The binder covered a mostly helical surface of an RloB domain-containing protein from Pleomorphochaeta sp., where nonpolar side chains lay among polar and charged ones. It was a 66-residue minibinder whose first helix supplied most of the contacts, with some help from the second. All structures and binding outcomes described here were predicted by computation, and none was measured in an assay.

Target sequence: MKTRKRKNQAPRKTMLIVGANEKEALFFSQVRKDARYSNLSVEWAGGESNLEKLISIASRKRSSGKFNEVWLVFSFVDLGVDVETVKELIPIATKKKVNLCWSNPGINLWYLFHFRGANGLITDSDSIDNAIKKEIPDYKNTAKYLRTEGLDFYQRICVKDNDANRNARAYNEAVENVLGLPAINYIELHLAIIENCGAANFTQNQRTIGM

Starting binder sequence: MTRRELIRAYRALEYEYRSVARFFWYLFEKLRERGADSEAVRALSRKRERTMRRFERRLARIKARI

This is the structural model for those sequences.
């Protein structure tokens, strides 16, 4: 077995995303695959629905796989959690070095914000899906969709990520006083992804846009 | 160019289009973190608009030949 001698190289940053629901993991797997982020791994937690146990699962996967950071992606509606539960678990997740990425009610809110904002509190997940279908008629909020007709779902929406950020920030500002937390913090995860995994493209990107 | 070559060129340009879109997203977030003034944000917004429109026209031209 040969060991390569190392000198003065910055450590390679590695990142893990654990999806509580399979459809969340499949979406971020599409992000990884499309952008060819070799430093990013994406896993499904395997069906656990208790948030504290999910935090422990993510923590153990980070340690055993020697990842620099881990993000647990979950939705309020899929886990049946409320704001008070999430607020209590934030310090526990921090102590275990697990970053939380949530959506309230669910990941379809992130998808919706690619196409439009919201004028008031959204509580009906089916109305979100119906609005998305106006833009993407084949859309379904399922893991099966993302494995079949929606294999390119991320590719179809990603050029609108800037719109999604704007709409998500505006919505959070409008509802945070009522809910007690931001409804969605996907912006932070997407920023972490590009900072940890996207730097290889920055030089070419700068040339392409004339910077 | 063959049909296969046009499809390959379309997919390569499409990949570049998405990569640039993600880069603009990153640049806007960096401006926001720095508290950049509204003129810097508007200038980047205009640059994004011109760049993305140029990509979209190039993609449309290739697709029309397929």
């Amino acid at each position: 077995m040969k060991t390569r001698k190392r000198k003065n190289q910055a450590p390679r940053k590695t990142m893990l995303i654990v999806g509580a629901n399979e459809k969340e993991a499949l979406f971020f797997s599409q992000v990884r695959k499309d952008a060819r982020y070799s430093n990013l791994s994406v896993e499904w937690a395997g069906g656990e629905s208790n948030l504290e146990k999910l935090i422990s699962i993510a923590s153990r996967k980070r340690s055993s796989g020697k990842f620099n950071e881990v993000w647990l992606v979950f939705s309020f509606v899929d886990l049946g959690v409320d704001v008070e539960t999430v607020k209590e678990l934030i310090p526990i997740a921090t102590k275990k070095k697990v970053n939380l990425c949530w959506s309230n009610p669910g990941i379809n809110l992130w998808y919706l914000f690619h196409f439009r904002g919201a004028n008031g509190l959204i509580t009906d997940s089916d109305s979100i899906d119906n609005a998305i279908k106006k833009e993407i008629p084949d859309y379904k909020n399922t893991a099966k969709y993302l494995r079949t007709e929606g294999l390119d779902f991320y590719q179809r929406i990603c050029v609108k990520d800037n719109d999604a950020n704007r709409n998500a920030r505006a919505y959070n500002e409008a509802v945070e006083n009522v809910l007690g937390l931001p409804a969605i913090n996907y912006i932070e995860l997407h920023l972490a992804i590009i900072e940890n995994c996207g730097a290889a493209n920055f030089t070419q990107n700068q040339r392409t846009i004339g910077m | 160019m063959t049909r296969r070559e046009l499809i390959r060129a379309y997919r390569a340009l499409e990949y570049e289009y998405r990569s640039v879109a993600r880069f603009f997203w990153y640049l806007f977030e960096k401006l926001r973190e720095r508290g950049a003034d509204s003129e810097a944000v508007r200038a980047l917004s205009r640059k994004r608009e011109r760049t993305m429109r140029r990509f979209e026209r190039r993609l449309a031209r290739i697709k029309a030949r397929i």

Each trial was compared with the parent sequence, meaning the best design up to that point. All substitutions were in the binder.

Trial 1 introduced R18K/F23W. Arg18 had formed a salt bridge with target Asp34 and lain against Gln155 and Cys158, while Phe23 had rested on target Phe202, Asn205, Gln206 and Ile209. With this pair, the predicted association with the target seemed to deteriorate sharply. The variant could not be placed reliably and was discarded. Lysine may have lacked the reach of arginine, or tryptophan may have been too bulky, but their effects could not be separated.

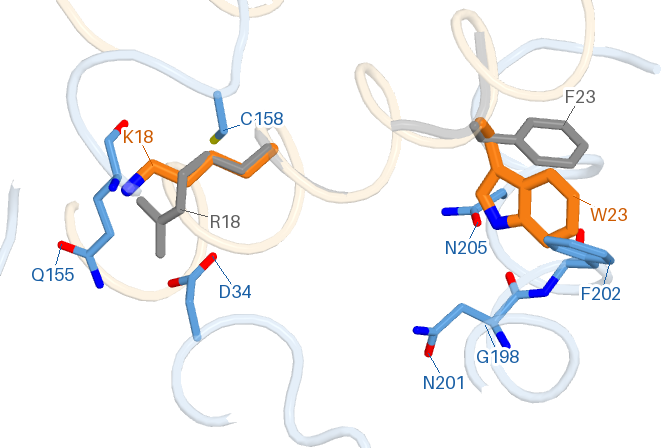
R18K/F23W is overlaid on the parent's pose near target Asp34, Gln155, Cys158, Phe202 and Asn205, with old side chains in gray, new ones in orange and target residues in blue. Only one of the repeated predictions is pictured each time, with dashes for its possible hydrogen bonds; the text counts only contacts that most of the models share.

Trial 2 tested W25M. Trp25 had contacted target Asp161, Asn162, Asn165, His190, Leu191 and Ile194, with a hydrogen bond to Asn165. Predicted binding, given W25M, dropped steeply. No dependable binding geometry emerged, and the parent was retained. In this sequence, the broad ring and its hydrogen bond may have been needed to hold the helix in place.

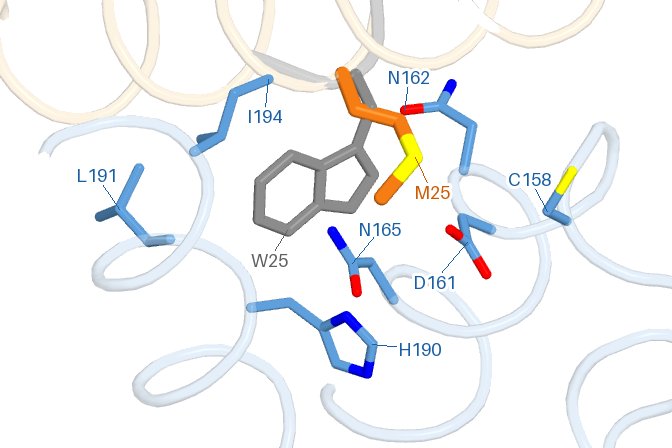
W25M is overlaid on the parent's pose near target Asp161, Asn162, Asn165, His190, Leu191 and Ile194.

Trial 3 combined F24Y/L27F. Phe24 had touched target Ile209, and Leu27 target Met211. In terms of modelled binding, the pair made the binder far inferior to the parent sequence. Tyr24 stayed on Ile209, and Phe27 reached both Ile209 and Met211. However, binder Trp25 lost its hydrogen bond to Asn165, and binder Lys47 left Met211. Added bulk at this nonpolar patch may have shifted the binder, and neither substitution was kept.

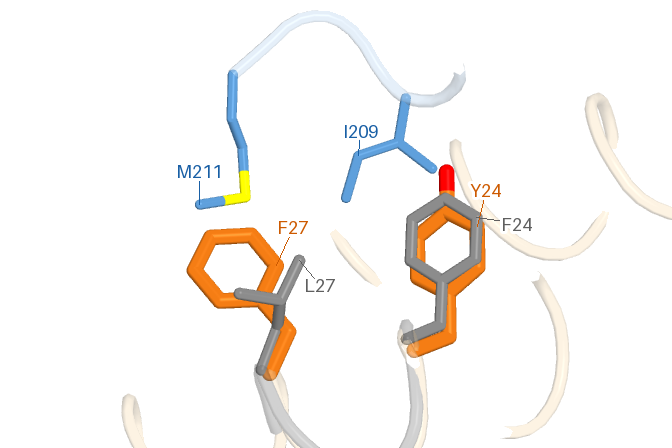
F24Y/L27F is shown with target Ile209 and Met211.

Trial 4 made E16N/E33R. Glu16 had been hydrogen-bonded to target Thr208, and Glu33 had sat near the similarly charged target Glu195. As a result of these substitutions, predicted affinity increased. Asn16 had no persistent contact, but Arg33 formed a salt bridge with target Glu188 and leaned on Leu191, which binder Glu29 now also touched. Exchanging repulsion for attraction was a plausible cause, although E33R was not tested alone. Both substitutions were carried forward.

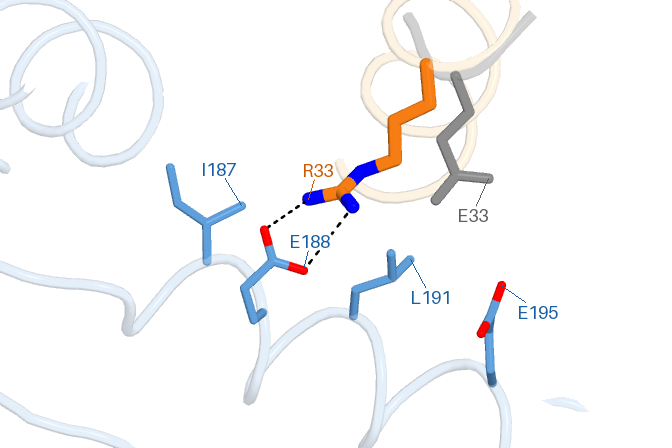
E33R is shown with target Ile187, Glu188, Leu191 and Glu195.

Trial 5 tested R33K, at the arginine that engaged target Glu188 and Leu191. With R33K, the modelled association seemed to weaken. Lys33 preserved both interactions, so the contacts did not explain the decline. The flat guanidinium group of arginine may have paired better with the carboxylate, and Arg33 was retained.

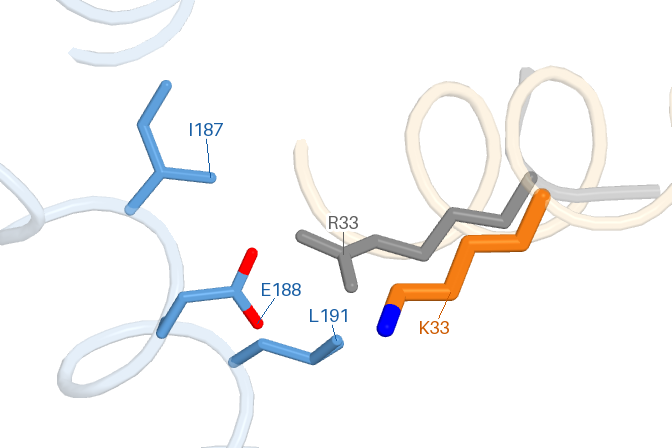
R33K is shown with target Ile187, Glu188 and Leu191.

Trial 6 introduced Y26F/E29W/K30E. Tyr26 had lain across target Leu191, Ile194, Glu195 and Phe202. Glu29 had paired with target Arg169 and touched Leu191, and Lys30 had paired with Glu195. Computed binding, given these substitutions, fell substantially. Phe26 kept only Ile194 and Phe202, Trp29 rested on Leu191 and Glu195, and Glu30 made no lasting contact. Binder Arg33 also lost Glu188 and Leu191, and Trp25 lost Asp161, although Lys47 gained packing on Ile209. The loss of the salt bridges along this stretch probably outweighed the new packing, and the variant was rejected.

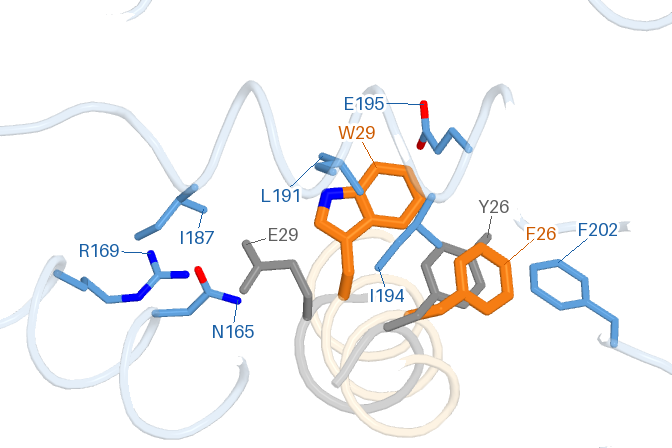
Y26F and E29W are shown with target Asn165, Arg169, Ile187, Leu191, Ile194, Glu195 and Phe202.

Trial 7 applied W25M to the parent that now carried E16N/E33R. Trp25 still contacted target Asp161, Asn162, Asn165, His190, Leu191 and Ile194, but without the hydrogen bond to Asn165. In terms of predicted binding, W25M made the binder superior to the parent sequence. Met25 gave up Leu191 and Ile194 and reached Ile187. Elsewhere in the binder, Glu29 gained Ile187 and Lys47 packed against Ile209, while Val20 left Ile209 and Arg33 left Leu191. The contrast with trial 2 suggested a dependence on context: with Arg33 helping to anchor the helix and the tryptophan's hydrogen bond already gone, a flexible side chain may have fitted better. Met25 was adopted.

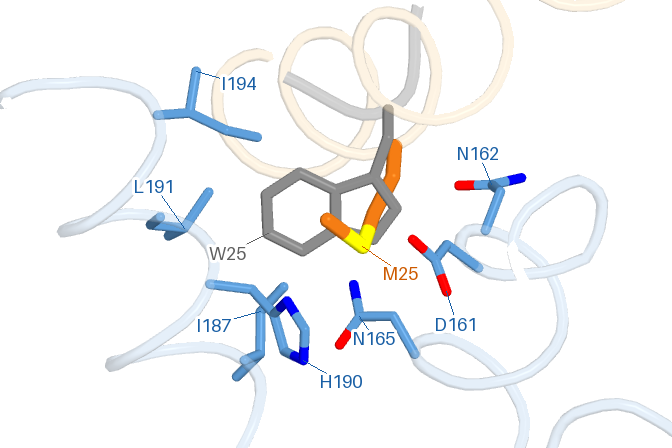
W25M is shown with target Asp161, Asn162, Asn165, Ile187, His190, Leu191 and Ile194.

Trial 8 tested R48M in the second helix, where Arg48 had only grazed target Val159 and Asn162. After this substitution, predicted affinity held about steady. Met48 merely brushed Asn162, suggesting that the position contributed little in this parent, which was retained.

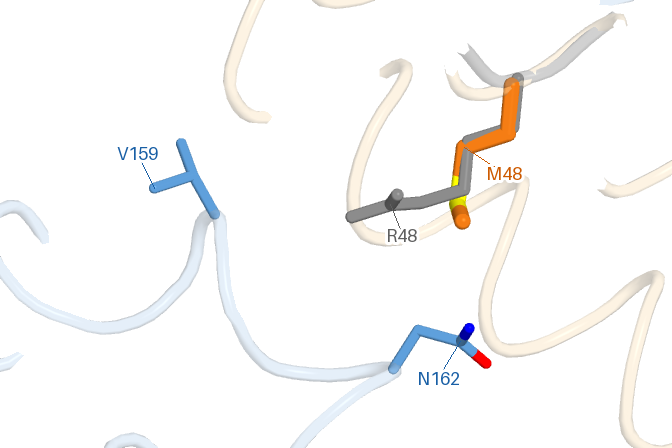
R48M is shown with target Val159 and Asn162.

Trial 9 made F28Y, at a ring that had rested on target Asn162. With F28Y, the computed association seemed to hold. Tyr28 made the same contact, and its hydroxyl apparently found no useful partner. The substitution was not kept.

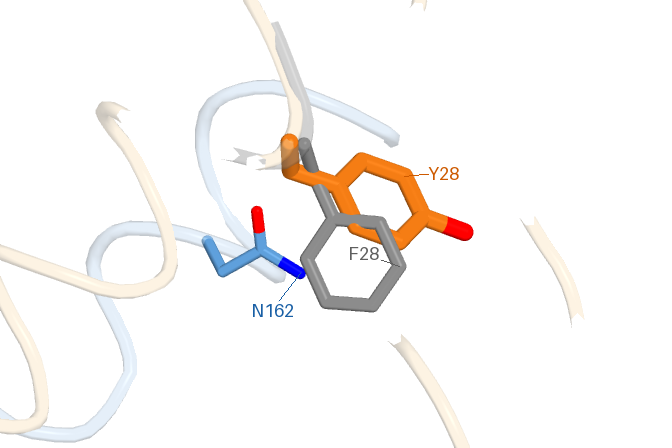
F28Y is shown with target Asn162.

Trial 10 combined Y15E/F23I/L27F. Tyr15 had touched target Arg36, Phe23 had contacted Phe202, Asn205, Gln206 and Ile209, and Leu27 had touched Met211. Predicted binding, given this combination, dropped sharply. The variant had no well-defined position on the target and was discarded. Replacement of Phe23 had also featured in trial 1, and L27F in trial 3, so either was a plausible cause, but a role for Y15E could not be excluded.

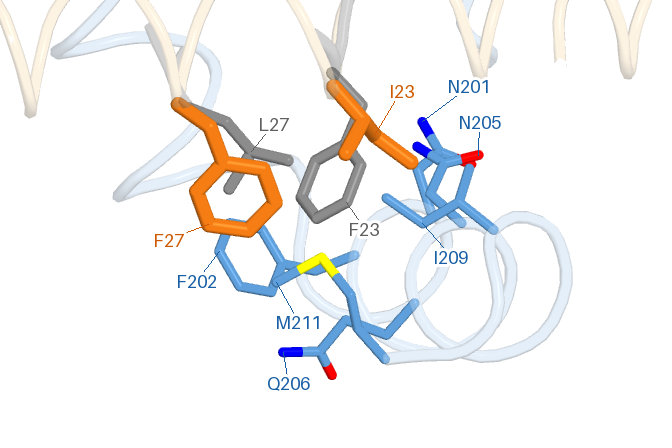
F23I and L27F are overlaid on the parent's pose near target Phe202, Asn205, Gln206, Ile209 and Met211.

Trial 11 introduced E14G/F28L/S45D. Glu14 and Ser45 had made no consistent contact with the target, while Phe28 had rested on target Asn162. In terms of modelled binding, these substitutions placed the binder above the parent sequence. Gly14 remained out of contact, and Leu28 and Asp45 only skimmed Asn162. Binder Arg22 regained a hydrogen bond to target Tyr154, and binder Arg48 settled on Asn162, though near the positive target Arg166. The gain may have come indirectly from a small reseating of the helices, and no single substitution could be credited. All three were carried forward.

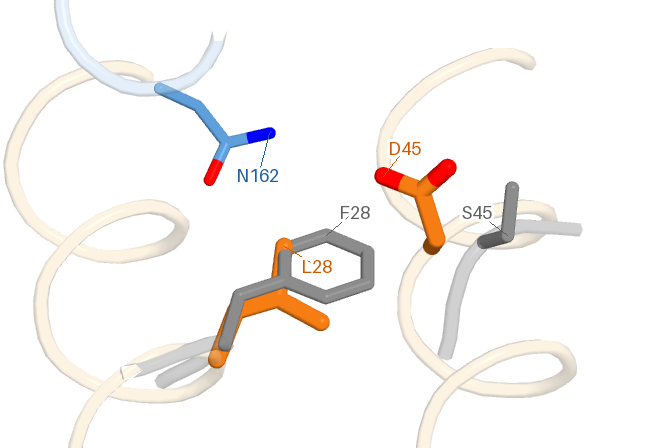
F28L and S45D are shown with target Asn162.

Trial 12 made Y15W/L44D/D45S. In this parent, Tyr15 had lain on target Ala35 and Arg36 and formed hydrogen bonds to the Ala35 backbone and to Asn201. Leu44 had grazed target Met211, and Asp45 target Asn162. As a result of the substitutions, predicted affinity decreased. Trp15 kept Arg36 and bonded to the Asp34 backbone, but lost Ala35 and Asn201. Asp44 had no stable contact, Ser45 still brushed Asn162, and binder Lys47 lost its hydrogen bond to the Ile209 backbone. The net loss of hydrogen bonds may have caused the decline, and the parent was retained.

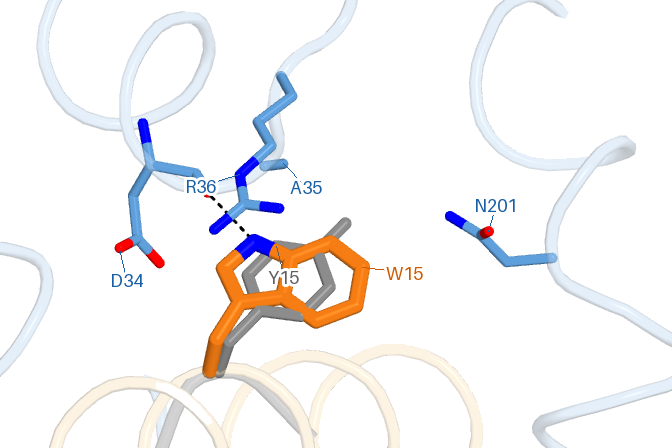
Y15W is shown with target Asp34, Ala35, Arg36 and Asn201.

Trial 13 tested R32Y. Arg32 had lain against target Arg169 despite their shared charge. With R32Y, the predicted association seemed essentially unchanged. Tyr32 kept the packing and removed the like-charge pairing, which had perhaps cost little at an exposed edge. It was not adopted.

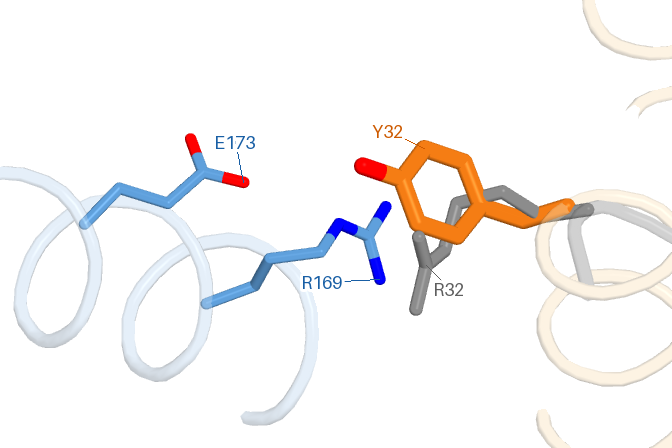
R32Y is shown with target Arg169 and Glu173.

Trial 14 combined R11S/E39A, at positions with no sustained target contact. Computed binding, given this pair, stayed level. Neither new residue engaged the target, consistent with both lying outside the interface, and the parent was retained.

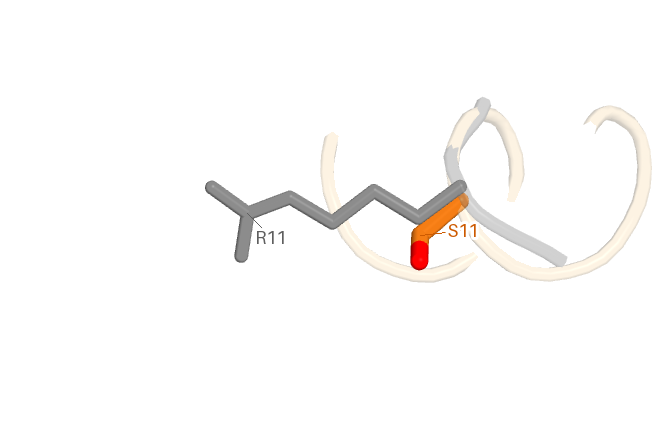
R11S is shown, with no target residue close enough to be drawn.

Trial 15 introduced V20F/L27G. Val20 had touched target Thr208, and Leu27 target Met211. In terms of predicted binding, the pair left the binder on par with the parent sequence. Phe20 spread over Asn205, Thr208 and Ile209, while Gly27 made no contact. Binder Phe23 reached Met211, and binder Phe55 lost Thr208. Gains and losses in packing may have cancelled, and the pair was not kept.

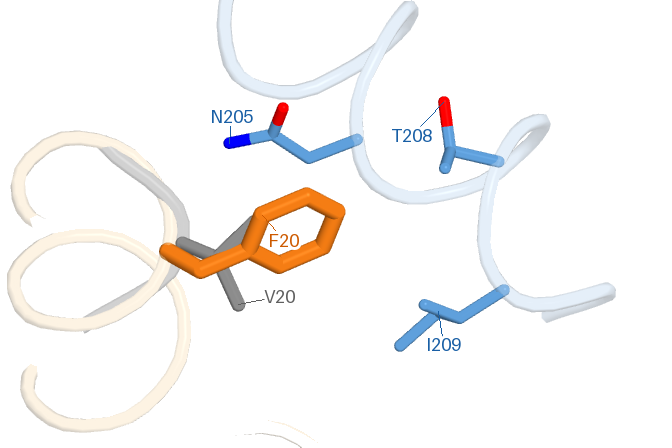
V20F is shown with target Asn205, Thr208 and Ile209.

The best design overall came from trial 11 and carried E14G/E16N/W25M/F28L/E33R/S45D. Its interface was modelled with confidence, and it was predicted to bind far better than the starting design.

Final binder sequence: MTRRELIRAYRALGYNYRSVARFFMYLLEKLRRRGADSEAVRALDRKRERTMRRFERRLARIKARI

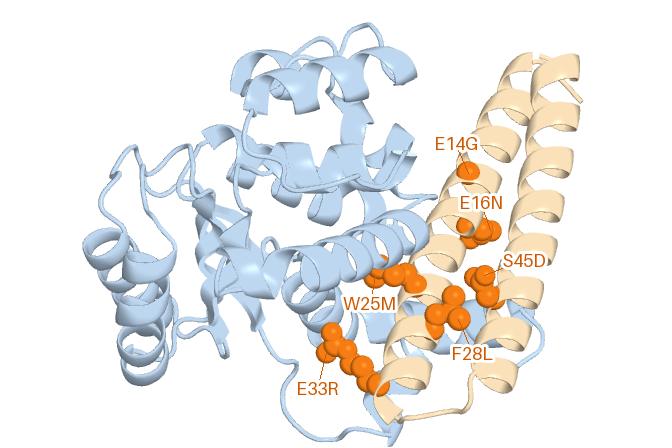
The final complex is shown with the target in pale blue, the binder in pale orange and the side chains that differ from the start as orange spheres.

The predictions favored a binder helix that combined nonpolar packing with complementary charges. At its center, binder Phe23 and Tyr26 covered the target surface around Leu191, Ile194, Phe202 and Ile209, flanked by Phe24 on Ile209 and Leu27 on Met211. Binder Arg18 and Arg22 paired with target Asp34, Glu29 with Arg169, Lys30 with Glu195, and Arg33 with Glu188, where arginine was preferred to lysine. Hydrogen bonds ran from binder Tyr15 to target Ala35 and Asn201, from Ser19 to Asn205, and from Lys47 to the Ile209 backbone. Methionine was favored at binder position 25, but only with E16N/E33R in place.

The predictions disfavored variants that replaced Phe23, enlarged Leu27 to phenylalanine, or removed the salt bridges at positions 29 and 30, although each such change came with others. Acidic residues at positions 30 and 33, near target glutamates, also appeared best avoided. Binder positions 11, 28, 32, 39 and 48 tolerated the substitutions tried.